Target: a VOC family protein from Chitinophagaceae.

Target sequence: MKKLLVAAAFFLLAFLPPARAQKKPRINHIALSVAQLERSRVFYQEVIGLDTIPEPFHDGRHVWFAVGDAAHLHLIQNPPPIEIPSKNTHLCFSVADIKAFVATLQKRKIAFEDWPGKSGAITTRTDGIHQVYLKDPDGYWVEINDDYK

Starting minibinder sequence: QKEEEIKEKIKNLVLEFMALIKNPSEEDKKYYLELGRRYYELMKKTGNYEKYMKQFIERLANYAQYPLLLSEEEEERRRRRRR

Predicted starting complex, target first:
């Protein structure tokens, strides 16, 4: 009788997997064109404190860094554009102890400023997060804050 | 003439800043001479010579602060040799 076949069809349809929703995208990496690869490597590794990771090109023009658990920063040796983005366009890294980070900048005599541009000052954001801003060797803006999670 | 004077000033600024840099590379020099040429073309295109000369000098000054950047370990090693 057709009732058993109809019931079997509904049963099979009930076991079809639901359509999978695509997960939200995540940042995979940011890439920067840098004029002098070694000088930029030293900045991001020794000043910012990132660790290098393997990269697949092996052509002397790439350095990759781990950023958190799942993202990278990629340095690519090329002439950067003549116009460097304003302070409103910047990378941001969080550190657990911004006072210790700032002390390192002071020891190395690296210029830094608050958001309005006051030399050697720290911004306290309205949510209590502290921020400083500095330029990398090409003049790209970098924020360091203490919103470490 | 004014144009040649500005080109010579740009060249001399690059050489002066490169002379302040420890272990400068020929690639550094070539890049900053080319950047100077690109700033000069922007000066000509816009007529804003003072503005873009200032920006070029600021780019050179920013660059110069990082050629002296060393790791803490390298700095400590150099301090020990000087003592």
């Amino acid at each position: 009788m057709k009732k058993l076949l109809v019931a079997a069809a509904f049963f099979l349809l009930a076991f079809l997997p639901p359509a999978r929703a695509q997960k939200k995208p995540r940042i995979n990496h940011i890439a920067l064109s840098v004029a002098q690869l070694e000088r930029s490597r030293v900045f991001y590794q020794e000043v910012i404190g990132l660790d290098t990771i393997p990269e697949p090109f092996h052509d002397g023009r790439h350095v990759w860094f781990a950023v958190g658990d799942a993202a990278h920063l990629h340095l690519i040796q090329n002439p950067p554009p003549i116009e460097i983005p304003s302070k409103n366009t910047h990378l941001c890294f969080s550190v657990a102890d911004i006072k210790a980070f700032v002390a390192t900048l002071q020891k190395r005599k690296i210029a830094f400023e608050d958001w309005p541009g006051k030399s050697g000052a720290i911004t306290t954001r309205t949510d209590g997060i502290h921020q400083v801003y500095l330029k990398d060797p090409d003049g790209y803006w970098v924020e360091i804050n203490d919103d470490y999670k | 003439q004014k144009e040649e004077e500005i080109k010579e000033k740009i060249k001399n600024l690059v050489l002066e800043f490169m002379a302040l840099i420890k272990n400068p590379s020929e690639e550094d020099k070539k890049y900053y001479l080319e950047l100077g040429r690109r700033y000069y073309e922007l000066m000509k295109k816009t007529g804003n010579y003072e503005k873009y000369m200032k920006q070029f000098i600021e780019r050179l000054a920013n660059y110069a602060q990082y050629p002296l950047l060393l790791s803490e370990e390298e700095e400590e090693r150099r301090r020990r040799r000087r003592r």

All structures here were computed rather than measured, so every effect on binding is a prediction.

## Mutant 1

Changing the binder's glutamate 27 to proline and tyrosine 66 to tryptophan drew a prediction of worse binding. Glu27, in helix 2, had only grazed the target's Gln36, whereas Tyr66, in helix 3, had rested against its Phe43, Ile110, Asp136 and Pro137 and hydrogen-bonded to its Lys135 backbone. The mutant could not be placed reliably. Proline may have disturbed the helix, or tryptophan may have been too bulky.

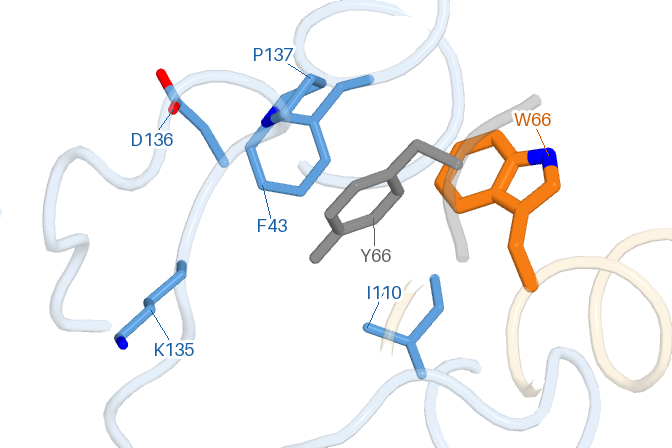
Tyrosine 66 to tryptophan, overlaid on the earlier pose near Phe43, Ile110 and Pro137, with the old side chain gray, the new one orange and target residues blue. Throughout, dashed lines are the polar contacts of just the one model drawn; the text goes by what most predictions agree on, which may be fewer bonds.

## Mutant 2

In the models, lysine 29 to arginine appeared to boost binding greatly, and this became the best design so far. Neither side chain at this helix 2 position held a lasting contact with the target. Elsewhere, Gln55 gained a hydrogen bond to the target's Glu83, and Leu69 left its Val42. The contacts did not explain so large a gain.

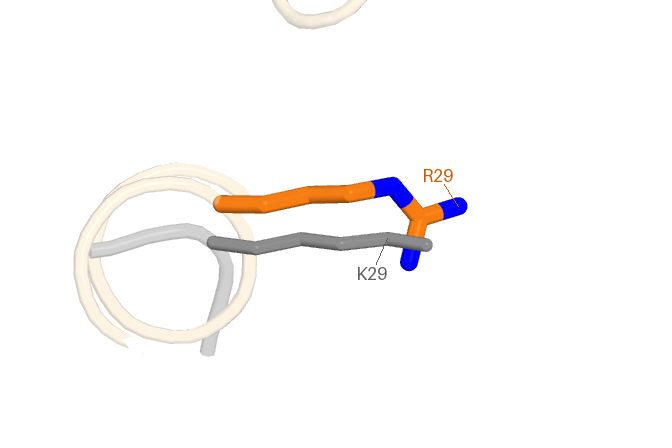
Lysine 29 to arginine, with no target residue near enough to draw.

## Mutant 3

Following tyrosine 31 to phenylalanine, leucine 70 to tyrosine and glutamate 73 to isoleucine, the complex was predicted to be less stable, and the changes were dropped. In helix 2, Phe31 still touched the target's Ala35 and Pro80 and added Gln36. In helix 3, Tyr70 lay on the target's Val42 as leucine had, while Ile73 traded a faint contact with its Arg108 for packing against Glu46. Tyr52 and Gln55 lost hold of the target's Glu83, but no single change could be blamed.

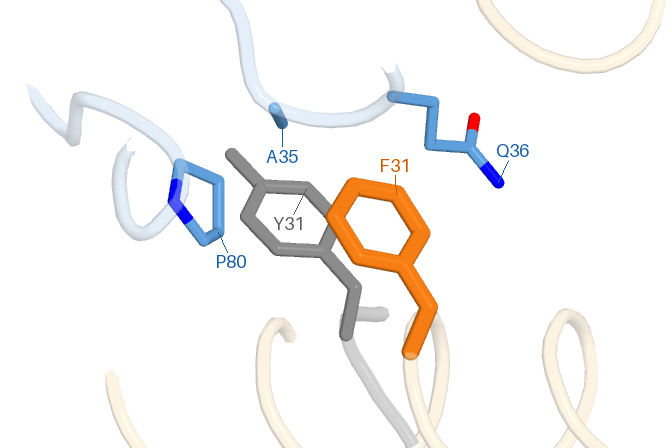
Tyrosine 31 to phenylalanine beside the target's Ala35, Gln36 and Pro80.

## Mutant 4

The mutant with tyrosine 31 to phenylalanine and arginine 77 to lysine probably bound worse, by prediction, and was set aside. Phe31 made the same contacts as in the previous mutant. In helix 3, Arg77 had formed a salt bridge with the target's Glu46, which the shorter lysine did not maintain. Both contacts with the target's Glu83 disappeared again.

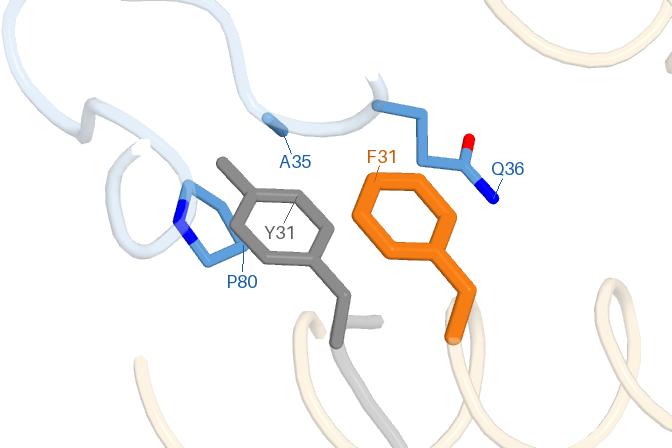
Tyrosine 31 to phenylalanine, with the target's Ala35, Gln36 and Pro80.

## Mutant 5

Model output for tyrosine 31 to phenylalanine alone showed impaired binding, so tyrosine stayed. The ring kept its target neighbors and added Gln36, yet Tyr52 and Gln55 again lost the target's Glu83. This change could therefore have accounted for the previous two losses. The missing hydroxyl had no evident hydrogen-bond partner on the target, so its contribution may have been indirect.

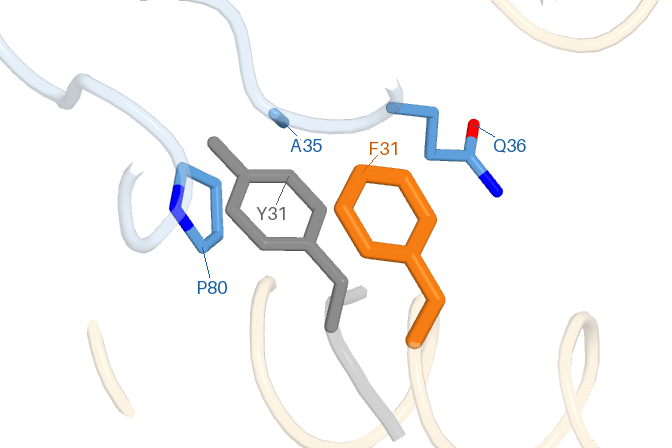
Tyrosine 31 to phenylalanine on its own, near the target's Ala35, Gln36 and Pro80.

## Mutant 6

For aspartate 28 to valine, tyrosine 52 to leucine and arginine 77 to glutamate, the computed call was worse, and none was kept. Asp28, in helix 2, had hydrogen-bonded to the target's Gln36 and paired with its Arg39; valine merely leaned on Gln36. Leu52, in helix 3, lost the target's Glu83, and Glu77 put a like charge in place of its Glu46's partner. The binder shifted, plausibly from these combined losses.

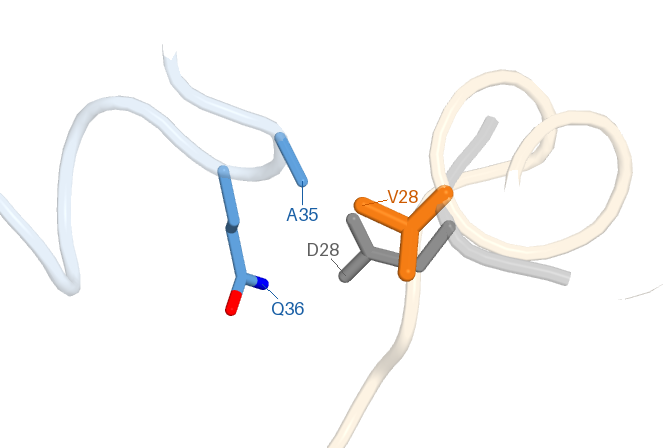
Aspartate 28 to valine near the target's Ala35 and Gln36, with the old binder overlaid on the new pose.

## Mutant 7

Proline 67 to glutamate with glutamate 73 to glutamine appeared to improve modelled binding, giving a new best design so far. Pro67 had simply rested on the target's Arg39; glutamate kept that contact and added a salt bridge. Gln73 hydrogen-bonded to the target's Glu46, an acid that the old glutamate would tend to repel. Better charge matching, or removing proline from helix 3, may have helped, but the changes were not separated.

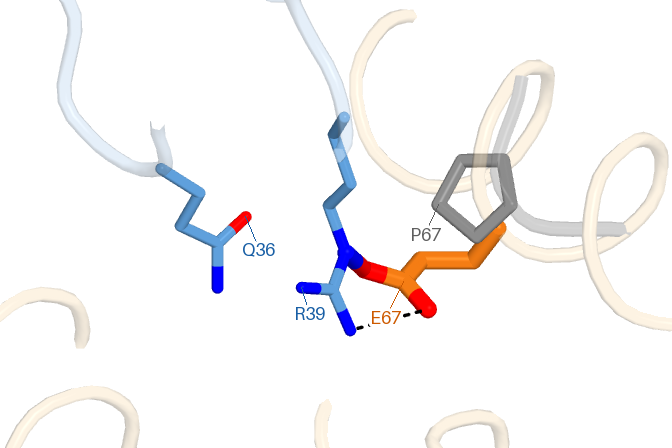
Proline 67 to glutamate beside the target's Gln36 and Arg39.

## Mutant 8

After arginine 59 to tyrosine, the predicted complex was far less stable, and arginine was retained. From helix 3, Arg59 had hydrogen-bonded to the backbone of the target's Pro81 and Ile82 and lain against its Ile84. The mutant had no dependable pose. A rigid ring presumably could not replace a long, flexible donor reaching toward this loop's carbonyls.

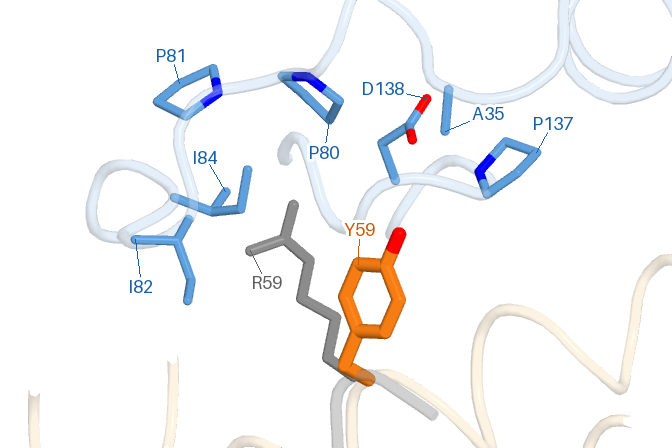
Arginine 59 to tyrosine by the target's Pro81, Ile82 and Ile84.

## Mutant 9

The mutant combining leucine 70 to tyrosine, glutamine 73 to isoleucine and glutamate 74 to glutamine was predicted to bind better and became the best design so far. Leu70 had by now only brushed the target's Val42, whereas tyrosine spread over its Glu38, Arg39 and Val42. Ile73 packed against the target's Glu46 instead of hydrogen-bonding, and Arg77 regained its salt bridge there. Position 74 made no lasting contact either way. Broader coverage of this target helix may explain the shared gain. Tyr70 and Ile73 had also appeared in mutant 3, but alongside the unfavorable Phe31.

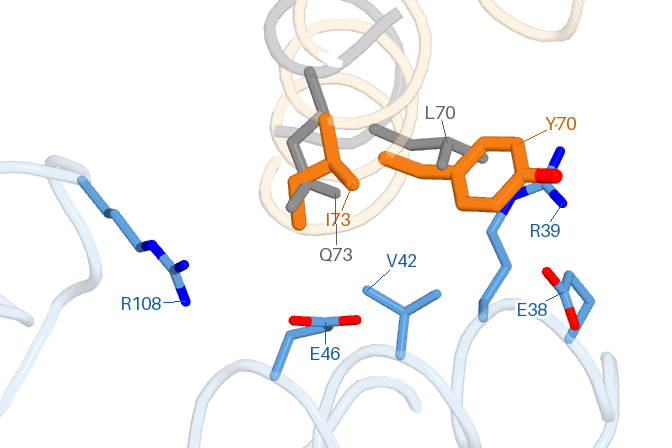
Leucine 70 to tyrosine and glutamine 73 to isoleucine along the target's Glu38, Arg39, Val42 and Glu46.

## Mutant 10

For tyrosine 66 to isoleucine, the model gave severely impaired binding, so tyrosine stayed. Tyr66 had touched the target's Phe43, Ile110 and Lys135 through Pro137, with a hydrogen bond to the Lys135 backbone. Isoleucine reached only Pro137. Together with mutant 1, this suggested a site suited to tyrosine's size and hydroxyl, rather than to any hydrophobic residue.

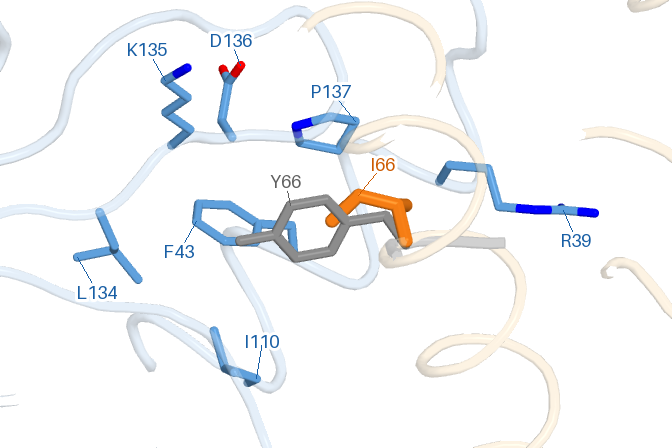
Tyrosine 66 to isoleucine among the target's Phe43, Ile110, Lys135, Asp136 and Pro137.

## Mutant 11

The predicted call on asparagine 62 to leucine was no real difference, and it was not adopted. Asn62, in helix 3, had touched the target's Lys135 and hydrogen-bonded to its Asp136 and Pro137 backbone. Leucine lost those bonds but packed against Lys135 and Pro137, which perhaps compensated.

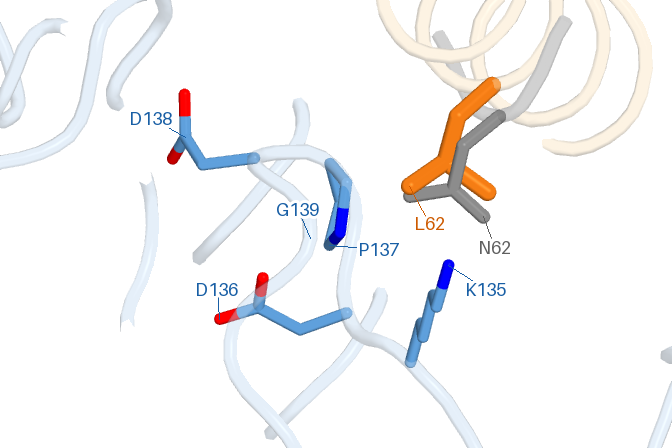
Asparagine 62 to leucine next to the target's Lys135, Asp136 and Pro137.

## Mutant 12

In the calculation, isoleucine 21 to aspartate, arginine 59 to valine and isoleucine 73 to valine appeared to compromise binding severely, and all were discarded. Ile21, in a loop, had only skimmed the target's Arg39, while Arg59 had gripped its Pro81 to Ile84 loop and Ile73 had met its Glu46. None of the replacements held a contact, and the binder moved. Given mutant 8, losing Arg59 was a likely contributor.

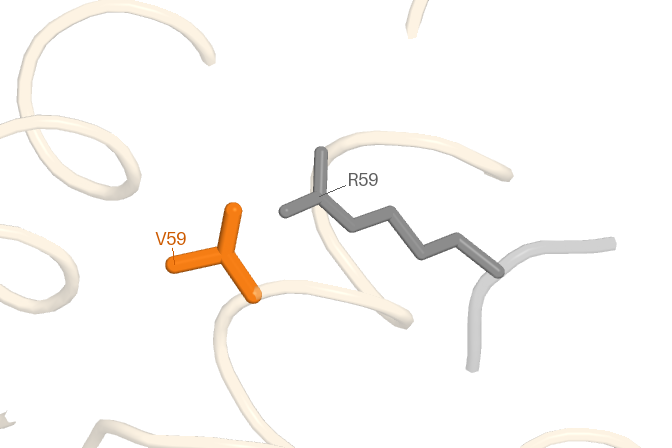
Arginine 59 to valine, with the old binder overlaid on the new pose and no target residue close enough to draw.

## Mutant 13

With glutamate 67 changed to tyrosine, the computed complex was much less stable, so glutamate remained. Tyrosine lay against the target's Arg39 but could not form the salt bridge. Asp28 paired with Arg39 instead, while Glu27 lost its bridge to the target's Arg61. A negative charge at position 67 seemed to matter more than added bulk.

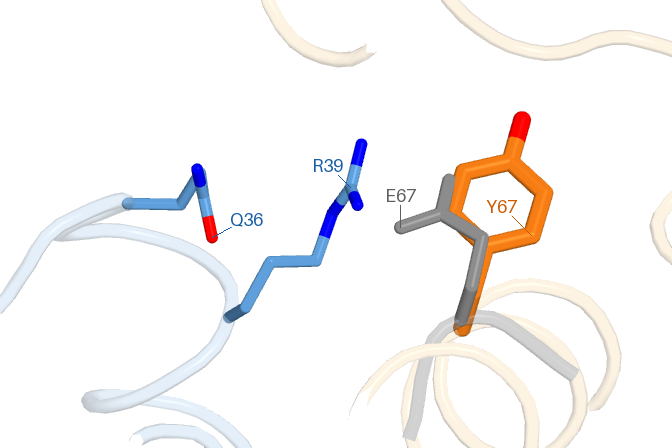
Glutamate 67 to tyrosine near the target's Gln36 and Arg39.

## Mutant 14

The mutant with glutamate 67 to histidine and tyrosine 70 to phenylalanine was expected to bind far worse and was dropped. His67 offered the target's Arg39 a hydrogen bond in place of a salt bridge. Phe70 kept the target's Arg39 and Val42 but lost Glu38. Surrounding contacts rearranged as in mutant 13, pointing to the missing charge, although phenylalanine may have contributed.

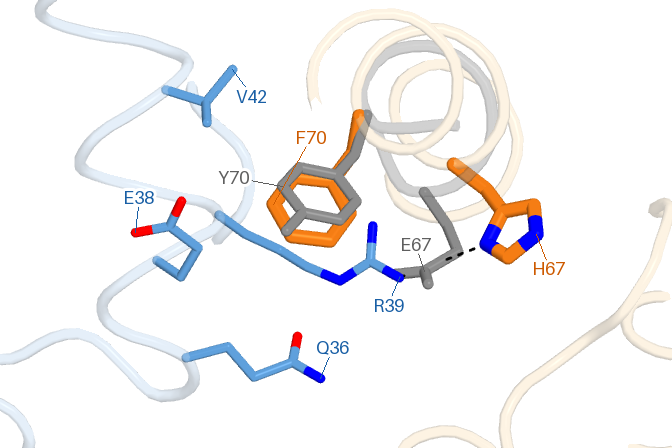
Glutamate 67 to histidine and tyrosine 70 to phenylalanine by the target's Glu38, Arg39 and Val42.

## Mutant 15

Modelling of arginine 59 to aspartate with leucine 69 to valine indicated greatly impaired binding, and neither was kept. Aspartate, short and unable to donate hydrogen bonds to carbonyls, scarcely reached the target's Ile82. In helix 3, Val69 kept the target's Ile110 but lost Arg108. Both may have counted, though every mutant lacking Arg59 had fared far worse.

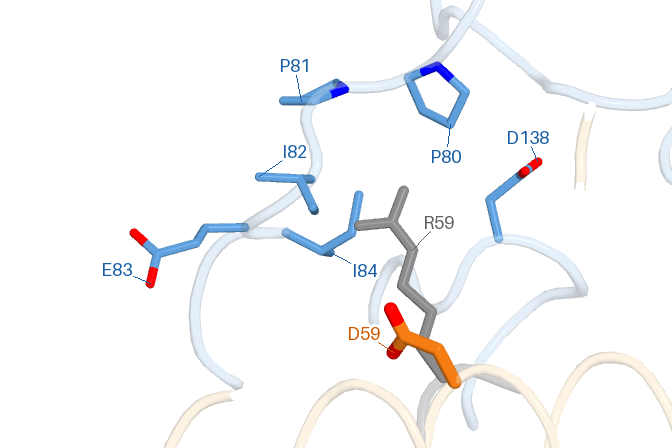
Arginine 59 to aspartate beside the target's Pro81, Ile82 and Ile84.

## Mutant 16

For arginine 77 to lysine alone, the computed call was about the same, and arginine stayed. Lysine lost the salt bridge to the target's Glu46 and, like arginine, sat near its positively charged Arg41. The bridge apparently added little, in keeping with Phe31 driving the loss in mutant 4.

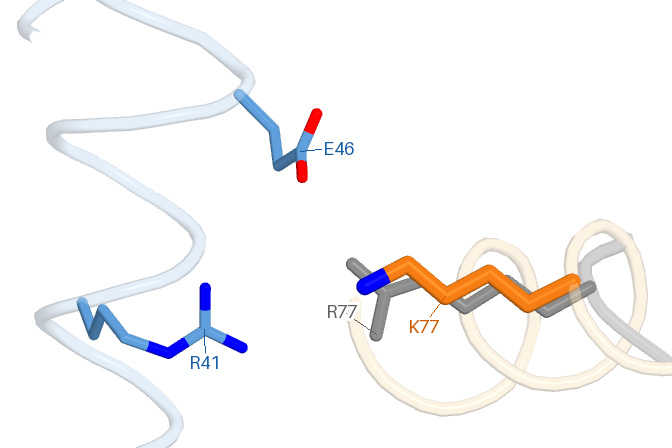
Arginine 77 to lysine near the target's Arg41 and Glu46.

## Mutant 17

Glutamate 27 to lysine with leucine 69 to tyrosine appeared to weaken predicted binding, and the pair was not kept. Glu27 had paired with the target's Arg61 and hydrogen-bonded to its Gln77; lysine did neither. Tyr69 added the target's Val47 to leucine's contacts with Arg108 and Ile110. The charge reversal was a plausible cause, but it was not isolated.

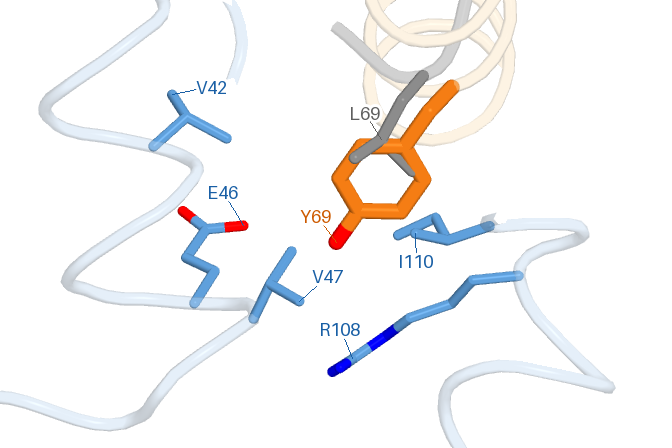
Leucine 69 to tyrosine among the target's Val47, Arg108 and Ile110.

## Final design and the target's preferences

The best design overall was mutant 9, with a confidently modelled interface and far better predicted binding than the start. It carried lysine 29 to arginine, proline 67 to glutamate, leucine 70 to tyrosine, glutamate 73 to isoleucine (by way of glutamine) and glutamate 74 to glutamine.

Final sequence: QKEEEIKEKIKNLVLEFMALIKNPSEEDRKYYLELGRRYYELMKKTGNYEKYMKQFIERLANYAQYELLYSEIQEERRRRRRR

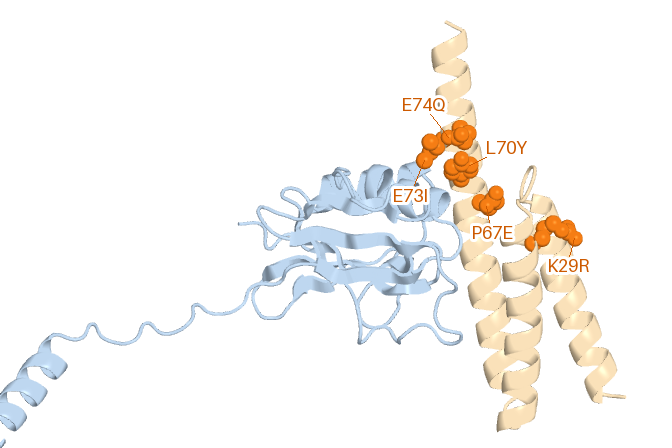
The whole final complex, with the target pale blue, the binder pale orange and side chains that differ from the start as orange spheres.

The predictions most clearly favored three residues in the binder's helix 3: arginine at 59, bonding to the target's Pro81 and Ile82 backbone; tyrosine at 66, fitting among its Phe43, Ile110 and Pro137; and glutamate at 67, pairing with its Arg39. In helix 2, they preferred tyrosine to phenylalanine at 31 and, for unclear reasons, arginine to lysine at 29.

Evidence from combined changes also favored tyrosine at binder position 70 over the target's Val42, isoleucine at 73 against its Glu46 and an acid at 27 facing its Arg61. Leucine at 62 and lysine at 77 were tolerated. The changes to avoid, by these predictions, were short or aromatic residues at 59, a smaller aliphatic residue at 66 and loss of the negative charge at 67.